The target was a carrier domain-containing protein from Micromonosporaceae, and the binder was an antibody Fv, its heavy (H:) and light (L:) chains each numbered sequentially from their first residue.

Target sequence: MQATFAAVAERISVTSGVAVDRLRPETTLKELALDSFLLVEMAVDLQEEFDAIFTQEDLHRVSTVGDLVELLNTTQAADVRARSAANHG

Starting Fv, heavy then light chain: VH: QVQLVESGGGSVQPGRSLRLSCEASGFTISDDNMHWVRQPPGKGLEWVSSIDDIQDIIAYADSVKGRFTISRDNARNSLYLQMNSLRLEDTAFYYCAKYEVDGDDWGPYPMYWGQGTLVTVSS VL: QSVLTQPPSASGTPGQRVTISCSGSSSNIGAYSVYWYQQLPGTAPKLLIYRNNNRPSGVPDRFSGSRSGTSASLAISGLRSEDEADYYCAAADRSLGFKRVFGTGTKVTVL

The predicted pose of the binder on its target:
């Protein structure tokens, strides 16, 4: 399911308490003031909501909310499964 | 296997200080969200403090803020709680706890607790 | 400080089902996952349920959790004498800077 900035921002607003109208694509994940535990819980929720599969290492490379939206869109579960099946043959 | 062992508890008079230690094994303490939780004898659980080095976040309960300091020593894989200006109401078992997730595939994320160390503050 | 409200006690006979409520607010249970801990007499707490309704390895399937709105519930089916313990819910709370809050605790007695 394609992730939009608006949809991702709504989820982030619930988890972080930051008002959705204050979130921008350039907002950093660090600005959300979430500890590692809450970031992982948010990431799990996002993967389920947007049917994406990525790793904690992938999340670690994300700096901004815009980067997170891009990660969700480039790791769609169907595409990841297809690549994994082709690589393991 | 994850283990957390607390030490440093004891009996002290109000206004004095104690330093609690929590030695971790089976994981690297700087990779996790680490916590101190206390329980007065016969009463419920109360969160005290947390440290997360990855996100650079340290937090304290209002009841201890300004008196307690959480810290860690990565070389010793240990968590500390410096408790200054102790009060009668700080009497409790103090637990070290790990909330961090375990696994690359977002698997189950159990929380681990130590066995606790008793701090008694009495005149 | 905010707390999650639980009944102080619950009881049942062996084989019965006992439920424990956990009442919170939009700043905690309404926004974050609920965790349940079992504390046997004289021991440290042990994780029983994580992320609302999941059991860690080694926790029997007669323990189950649920979350709805700003409330959560723990159910113990097929009650056994070894289930006699204190039970605590927990969640993060964003109104307190993402501090962790615990429930008031429920003592389960097996009659």
């Amino acid at each position: 399911m394609q992730a939009t900035f608006a949809a991702v921002a709504e989820r982030i607003s619930v988890t972080s308490g930051v008002a959705v109208d204050r979130l921008r694509p350039e907002t950093t994940l660090k600005e959300l003031a979430l500890d590692s535990f809450l970031l992982v819980e948010m990431a799990v929720d996002l993967q389920e909501e947007f049917d994406a599969i990525f790793t904690q290492e992938d999340l670690h490379r994300v700096s901004t909310v815009g980067d997170l939206v891009e990660l969700l869109n480039t790791t769609q579960a169907a595409d990841v499964r297809a690549r994994s099946a082709a690589n393991h043959g | 296997q994850v283990q957390l062992v607390e030490s440093g508890g004891g009996s002290v008079q109000p206004g004095r200080s104690l330093r609690l230690s929590c030695e971790a094994s089976g994981f690297t303490i700087s990779d996790d969200n680490m916590h101190w939780v206390r329980q007065p004898p016969g009463k419920g659980l109360e969160w005290v403090s947390s440290i997360d080095d990855i996100q650079d976040i340290i937090a304290y309960a209002d009841s201890v803020k300004g008196r307690f300091t959480i810290s860690r020593d990565n070389a010793r894989n240990s968590l500390y709680l410096q408790m200054n200006s102790l009060r009668l109401e700080d009497t409790a078992f103090y637990y070290c706890a790990k909330y961090e997730v375990d696994g690359d595939d977002w698997g189950p994320y159990p929380m681990y607790w130590g066995q606790g160390t008793l701090v008694t503050v009495s005149s | 400080q905010s707390v999650l409200t639980q009944p102080p006690s619950a009881s049942g006979t062996p084989g019965q089902r006992v439920t424990i409520s956990c009442s919170g607010s939009s700043s905690n249970i309404g926004a974050y996952s609920v965790y349940w801990y079992q504390q046997l007499p004289g021991t440290a707490p042990k994780l029983l349920i994580y992320r609302n309704n999941n059991r860690p390895s080694g926790v029997p399937d007669r323990f189950s959790g649920s979350r709805s709105g700003t409330s959560a519930s723990l159910a113990i089916s097929g009650l056994r004498s070894e289930d006699e313990a204190d039970y605590y819910c927990a969640a993060a709370d964003r109104s307190l800077g993402f501090k962790r809050v615990f429930g008031t605790g429920t003592k389960v007695t097996v009659l």

All structures and all statements about binding here came from computation, not from experiment.

Evaluated: H:p.Tyr99Pro/H:p.Tyr109Gly/L:p.Arg51Tyr. This variant was predicted to bind far more weakly than the baseline, here the starting Fv. In the baseline, H:Tyr99 lay against target Phe37 and H:Tyr109 against target Val40, both from CDR-H3, while L:Arg51 in CDR-L2 only grazed target Glu41. The model could not place the variant reliably, so no replacement contacts could be read. Loss of two aromatic side chains from a nonpolar patch may have contributed, but the three replacements were not separated. The starting Fv remained the baseline.

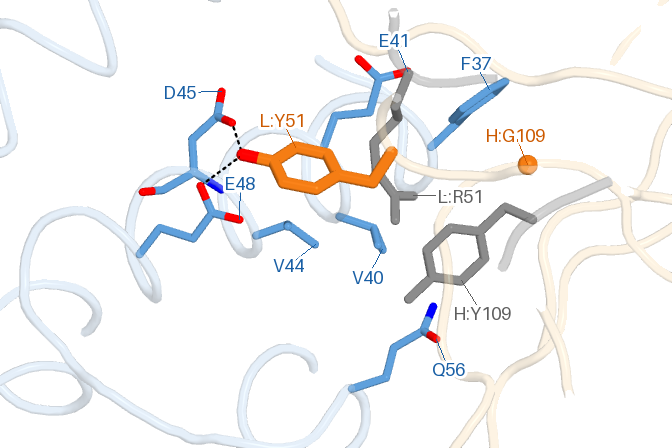
Close-up of L:p.Arg51Tyr and H:p.Tyr109Gly near target Phe37, Val40, Glu41 and Gln56, with the old side chains in gray, the new ones in orange and the target's residues in blue. Throughout, dashed lines are the polar contacts of just the one model drawn; some don't hold up in repeat predictions, and the text doesn't count them.

If H:p.Asp102Leu were made, binding would probably be untouched: the variant was predicted to be about level with the baseline. H:Asp102, in CDR-H3, had made no lasting contact with the target, and H:Leu102 did little more than brush target Gln56 and His60. Elsewhere, L:Ser33 gained a hydrogen bond to target Glu41. A position so lightly engaged probably had little to lose or gain from the exchange of charge for a nonpolar side chain. The baseline was kept, with H:Asp102 in place.

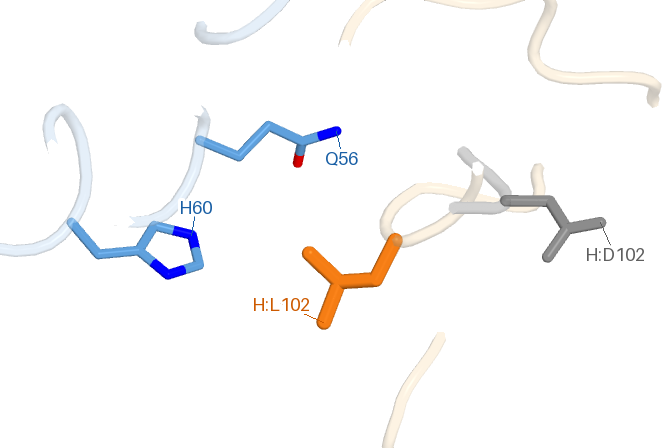
Close-up of H:p.Asp102Leu with target Gln56 and His60, the old binder laid onto the new pose.

Entry for H:p.Asp52Thr/L:p.Ala31Pro/L:p.Tyr32Ser/L:p.Ser33Gly; relative to the baseline, predicted binding deteriorated sharply. H:Asp52, in CDR-H2, had packed on target Asp35 and Ser36 and formed hydrogen bonds to both the backbone and the side chain of Ser36, despite sitting near the like charge of Asp35. In CDR-L1, L:Tyr32 had packed on target Thr15 and Leu38 and bonded to the backbone of Thr15; L:Ala31 and L:Ser33 had only skimmed Val14 and Glu41. No dependable arrangement emerged for the variant. The small L:Ser32 would offer far less surface to Leu38, a plausible part of the loss, though four simultaneous replacements prevent any assignment. The baseline did not change.

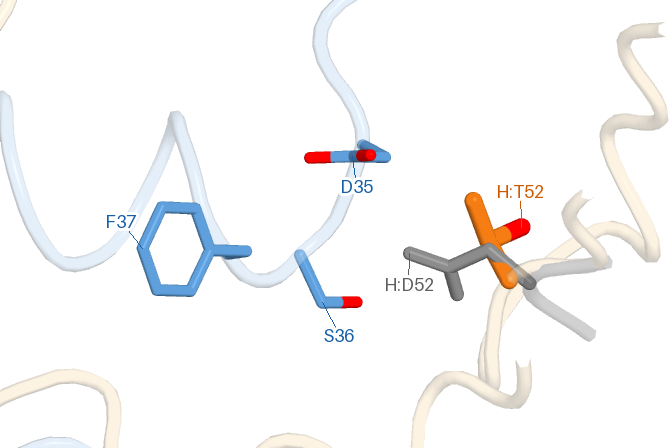
Close-up of H:p.Asp52Thr with target Asp35, Ser36 and Phe37, the variant laid onto the earlier design's pose.

Summary for L:p.Phe98Ile: a predicted improvement. L:Phe98, in CDR-L3, had covered target Ser16, Ala33, Leu34 and Leu38; L:Ile98 retained only the two leucines. The gain therefore did not come from a larger number of contacts. A compact aliphatic side chain may simply have suited the leucines better than a bulky ring. This single replacement was carried forward as the new baseline.

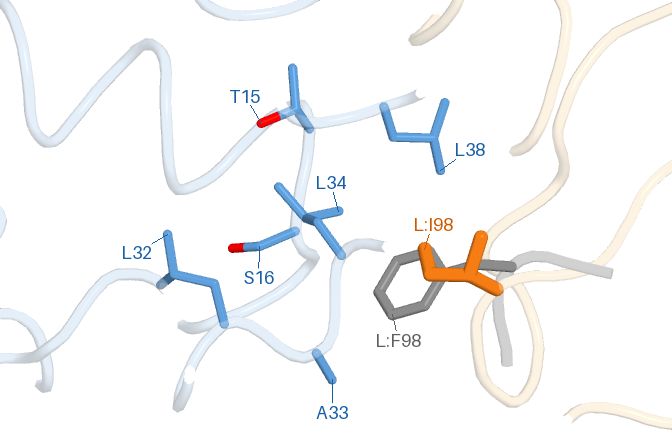
Close-up of L:p.Phe98Ile with target Ser16, Ala33, Leu34 and Leu38.

With H:p.Asp102Leu/L:p.Tyr32Phe/L:p.Ser33Asn/L:p.Arg94Asn, the overall complex seemed more tightly bound in the model. H:Leu102 touched target Gln56 as lightly as H:Asp102 had. L:Phe32 gave up the hydrogen bond to the backbone of target Thr15 but still packed on Thr15 and Leu38. L:Asn33 merely skirted Glu41 and Asp45, where L:Ser33 had bonded to Glu41. In CDR-L3, L:Arg94 had bonded to the backbone of Val14 and packed on Val14 and Gly17; L:Asn94 bonded to the backbones of both Val14 and Thr15. H:Ile54 gained packing on Ser36 and L:Ala31 on Val14, while L:Ile98 lost Leu38. The additional polar contact of L:Asn94 may have helped, but the credit belongs to the set. All four replacements entered the baseline.

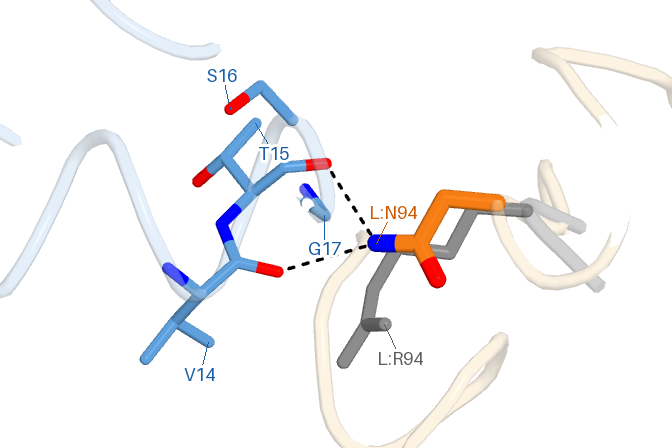
Close-up of L:p.Arg94Asn with target Val14, Thr15, Ser16 and Gly17.

Evaluated: H:p.Asp52Arg. This variant was predicted to bind far more weakly than the baseline. The acidic H:Asp52 had held target Ser36 through two hydrogen bonds while packing on Asp35 and Ser36. Arginine might have been expected to welcome the negative charge of Asp35, yet the model yielded no trustworthy placement. The much longer side chain probably did not fit where the short aspartate had reached Ser36. Because nothing else was altered, the predicted loss belongs to this replacement, which was not retained.

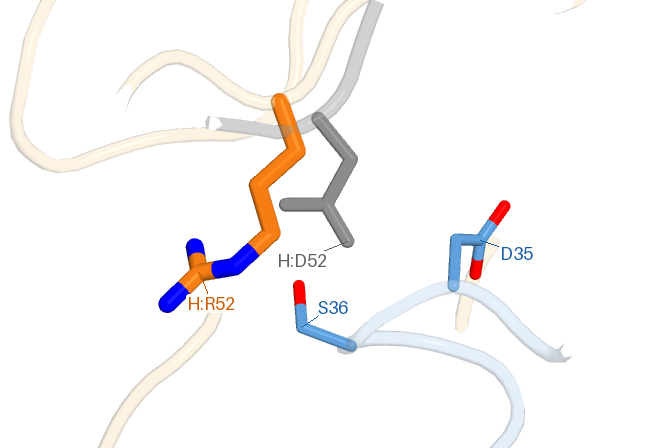
Close-up of H:p.Asp52Arg with target Asp35 and Ser36, the variant laid onto the earlier design's pose.

If H:p.Ile29Leu/H:p.Asn33Glu/L:p.Phe32Tyr/L:p.Asn94Gly were made, binding would probably be untouched, about equal to the baseline by prediction. In CDR-H1, residue 29 faced no target residue in either form. H:Asn33 had packed on target Phe37; H:Glu33 bonded to the backbone of Phe37 and packed on Asp35, but placed like charges close together. L:Tyr32 restored the hydrogen bond to the backbone of Thr15, whereas L:Gly94 lost both backbone bonds made by L:Asn94. L:Ile98 regained Leu38 and L:Arg100 gained Phe37, while H:Ile54 lost Ser36, H:Gln55 lost Leu39 and L:Ala31 lost Val14. These gains and losses may have offset one another. The baseline stood.

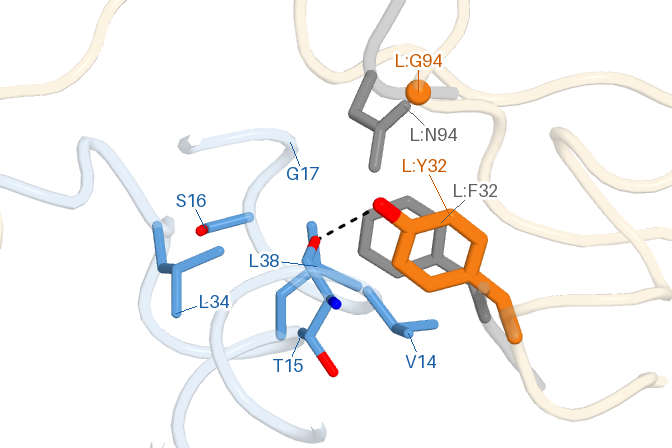
Close-up of L:p.Phe32Tyr and L:p.Asn94Gly with target Val14, Thr15, Leu34 and Leu38.

Entry for H:p.Gln55Ile/H:p.Tyr99Trp/L:p.Gly30Ile; relative to the baseline, predicted binding improved. H:Gln55, in CDR-H2, had packed on target Asp35, Ser36 and Leu39, and H:Ile55 kept only Asp35. H:Trp99 remained against Phe37, as H:Tyr99 had been, and L:Ile30 touched Val14 no more firmly than L:Gly30. The backbone of L:Ala31 gained a hydrogen bond to Thr15, and L:Phe32 reached Leu34. Against this, H:Ile57 lost Asp35, H:Tyr109 lost Val40 and L:Arg51 lost its packing on Glu41. The larger aromatic surface of tryptophan may have favored Phe37, although the contributions were not isolated. The three replacements joined the baseline.

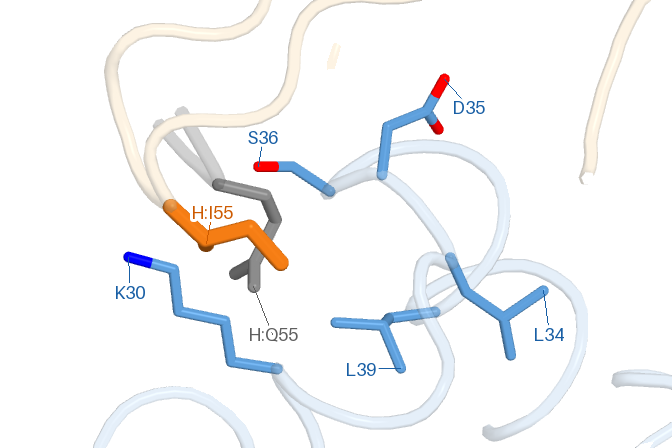
Close-up of H:p.Gln55Ile with target Lys30, Leu34, Asp35, Ser36 and Leu39.

Summary for H:p.Asp52Arg/H:p.Glu100Met/L:p.Asn94Ser/L:p.Arg100Phe: a large predicted setback. H:Asp52 still had its paired hydrogen bonds to target Ser36, and L:Arg100 formed a salt bridge with Asp35 while packing on Leu38. L:Asn94 bonded to the backbones of Val14 and Thr15, and H:Glu100 hardly met Phe37. The variant's position on the target was too uncertain to interpret. H:p.Asp52Arg had already been predicted to be severely harmful alone, which may account for much of the result; phenylalanine also could not replace the charge of L:Arg100. The baseline was retained.

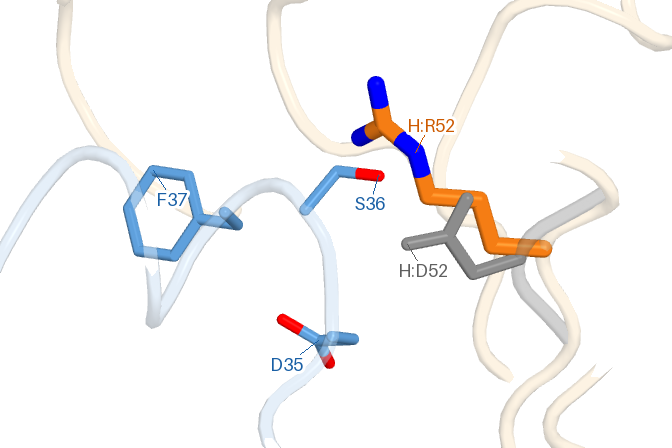
Close-up of H:p.Asp52Arg with target Asp35, Ser36 and Phe37, the variant laid onto the earlier design's pose.

With H:p.Glu100Ile/H:p.Trp106Tyr/L:p.Arg51Tyr, the overall complex seemed much more loosely bound in the model. H:Trp106, in CDR-H3, had filled a pocket lined by target Val40, Ala43, Val44, Gln47, Phe54, Thr55, Gln56 and Leu59, and had bonded to the backbone of Phe54. H:Tyr106 held none of these contacts. L:Tyr51 kept Val44 but not the salt bridge that L:Arg51 had made with Glu41, and H:Ile100 lost a slight touch on Phe37. New contacts from H:Asp31, H:Ile54 and H:Ile55 did not compensate. The smaller, more polar tyrosine was probably a poor substitute in so nonpolar a pocket. The baseline was unchanged.

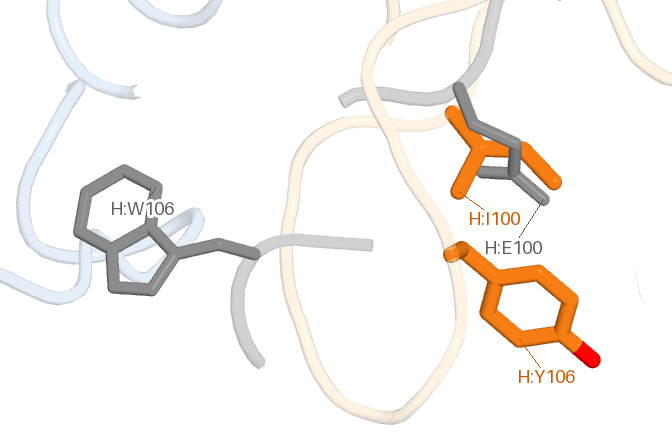
Close-up of H:p.Trp106Tyr and H:p.Glu100Ile, the old binder laid onto the new pose, with no target residue close enough to be drawn.

Evaluated: H:p.Asp56Tyr/H:p.Glu100Val/L:p.Ala31His. This variant was predicted to bind far more weakly than the baseline. H:Asp56, in CDR-H2, had formed a salt bridge with target Lys30; H:Tyr56 found no lasting partner. H:Val100 brushed Phe37 much as H:Glu100 had. L:His31 still packed on Val14 but lost the backbone hydrogen bond to Thr15. H:Asn33 also lost its bond to Asp35, L:Phe32 its packing on Leu34 and L:Arg51 its salt bridge with Glu41. Removing the negative charge opposite Lys30 was a likely contributor, not a proven one. The variant was set aside.

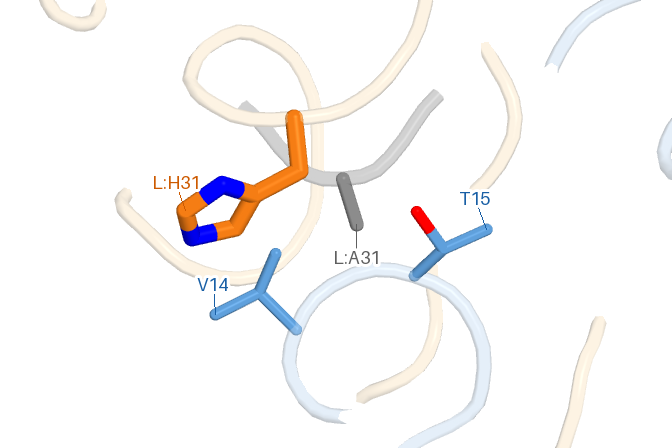
Close-up of L:p.Ala31His with target Val14 and Thr15.

If H:p.Asp56Glu/L:p.Tyr35Asp/L:p.Asn94Lys were made, binding would probably be badly compromised. L:Tyr35, in CDR-L1, had packed on target Phe37 and Glu41 and bonded to Glu41; H:Asp56 had paired with Lys30, and L:Asn94 had bonded to the backbones of Val14 and Thr15. The model gave no reliable view of what followed. H:Glu56 preserved the charge, so charge loss there cannot be the explanation. L:Asp35 would have set a negative charge near Glu41 and removed an aromatic ring, a plausible source of harm. The baseline persisted.

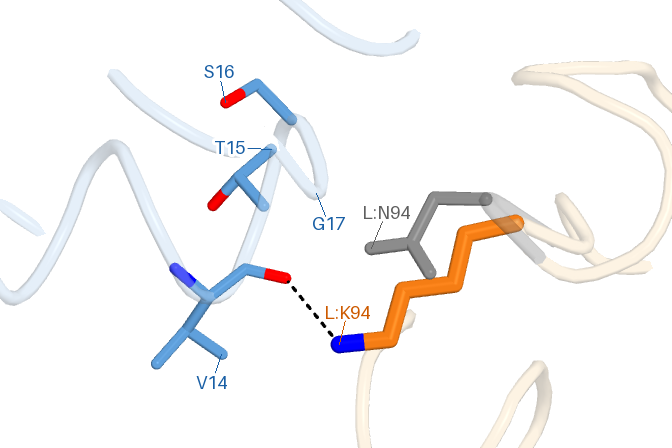
Close-up of L:p.Asn94Lys with target Val14, Thr15, Ser16 and Gly17.

Entry for H:p.Glu100Asp/H:p.Trp106Val/L:p.Ile30Trp/L:p.Ile98Met; relative to the baseline, predicted binding deteriorated sharply. H:Val106 kept nothing of the broad contact made by H:Trp106, and H:Asp100 lost its faint touch on target Phe37. L:Trp30 met Val14 only in passing, like L:Ile30. L:Met98 actually spread further, adding Ala33 and Leu38 to Ser16 and Leu34. The backbone bonds from H:Gly103 to Gln56 and from L:Ala31 to Thr15 also disappeared. Valine was probably too small to fill the tryptophan pocket, and the wider reach of methionine did not rescue the variant. The baseline was kept.

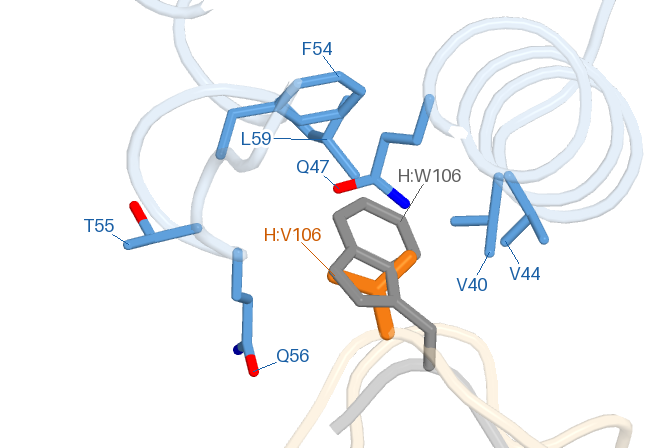
Close-up of H:p.Trp106Val with target Val40, Val44, Gln47, Phe54, Gln56 and Leu59.

Summary for H:p.Asp56Lys/H:p.Val101Lys/L:p.Phe32Tyr: a large predicted setback. H:Lys56 lost the salt bridge with target Lys30, and H:Lys101 kept only a light touch on Gln56, without Ser36. L:Tyr32 bonded to the backbone of Thr15 but gave up Leu34. H:Tyr109 regained Phe37 and Val40, and L:Arg51 gained a salt bridge with Asp45, yet the prediction remained poor. Positive charge facing Lys30 was the likeliest liability, though not one tested alone. None of the three was adopted.

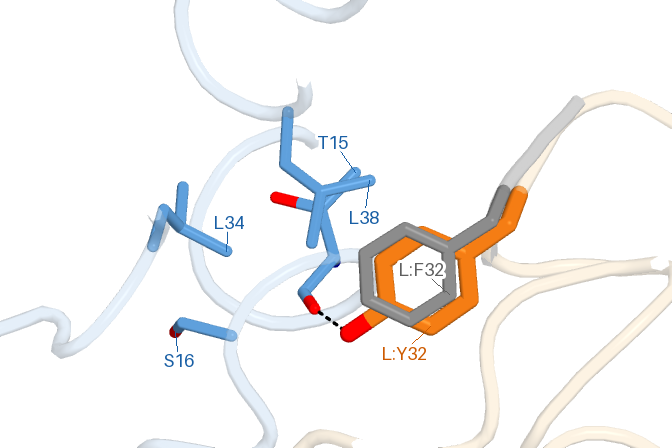
Close-up of L:p.Phe32Tyr with target Thr15, Ser16, Leu34 and Leu38.

With H:p.Asp56Asn/H:p.Asp105Gly/L:p.Tyr35His, the overall complex seemed much more loosely bound in the model. H:Asn56 only grazed target Lys30 in place of a salt bridge, and residue 105 made no lasting contact before or after. L:His35 preserved the hydrogen bond to Glu41 but not the packing on Phe37 and Glu41. L:Arg51 exchanged its salt bridge with Glu41 for packing, and two backbone bonds, from H:Gly103 and L:Ala31, were lost. Neutral asparagine could not match the charge pairing of aspartate, one probable factor among several. The baseline again stood.

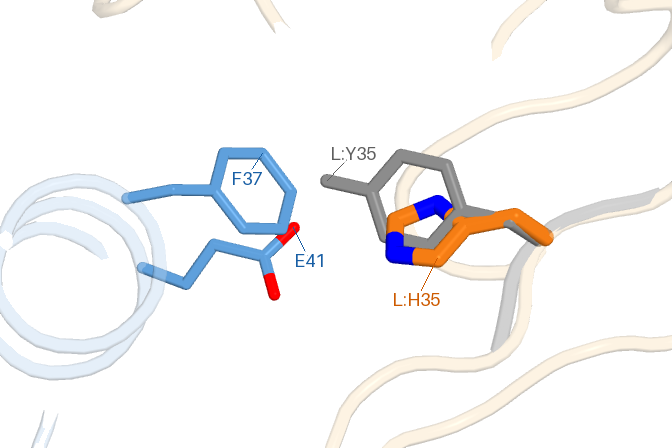
Close-up of L:p.Tyr35His with target Phe37 and Glu41.

The best design overall was therefore the baseline established by H:p.Gln55Ile/H:p.Tyr99Trp/L:p.Gly30Ile, together with the replacements carried before it. It was predicted to bind far better than the starting Fv.

Final Fv, heavy then light chain: VH: QVQLVESGGGSVQPGRSLRLSCEASGFTISDDNMHWVRQPPGKGLEWVSSIDDIIDIIAYADSVKGRFTISRDNARNSLYLQMNSLRLEDTAFYYCAKWEVLGDDWGPYPMYWGQGTLVTVSS VL: QSVLTQPPSASGTPGQRVTISCSGSSSNIIAFNVYWYQQLPGTAPKLLIYRNNNRPSGVPDRFSGSRSGTSASLAISGLRSEDEADYYCAAADNSLGIKRVFGTGTKVTVL

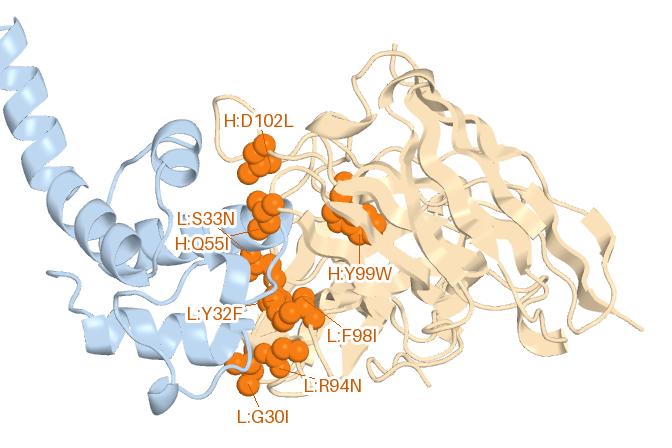
The whole final complex, with the target in pale blue, the binder in pale orange and the side chains that differ from the start as orange spheres.

For this target, the predictions favored a large aromatic side chain at H:106, where tryptophan filled the pocket between Val40 and Leu59; tyrosine and valine both lost it, in variants that carried other replacements. They favored a short acidic residue at H:52 to bond with Ser36, and arginine there was the one severe loss traced to a single replacement. Aspartate at H:56 suited Lys30: tyrosine, lysine, asparagine and even glutamate all appeared in much weaker variants, though never alone. H:99 favored an aromatic residue against Phe37.

On the light chain, isoleucine at L:98 suited Leu34 and Leu38 better than phenylalanine, the clearest single gain. An aromatic residue at L:32 served the Thr15 and Leu38 surface, with or without a hydroxyl group. Tyrosine at L:35 combined packing on Phe37 with a bond to Glu41, and arginine at L:51 and L:100 could pair with Glu41 and Asp35; replacements at these three positions appeared only in poorly predicted combinations. Asparagine at L:94 was compatible with the best design, but glycine was tolerated in one mixed variant, so its bonds may not be essential. The predictions advise against emptying the tryptophan pocket, placing positive charge opposite Lys30, or judging a replacement by its number of contacts alone.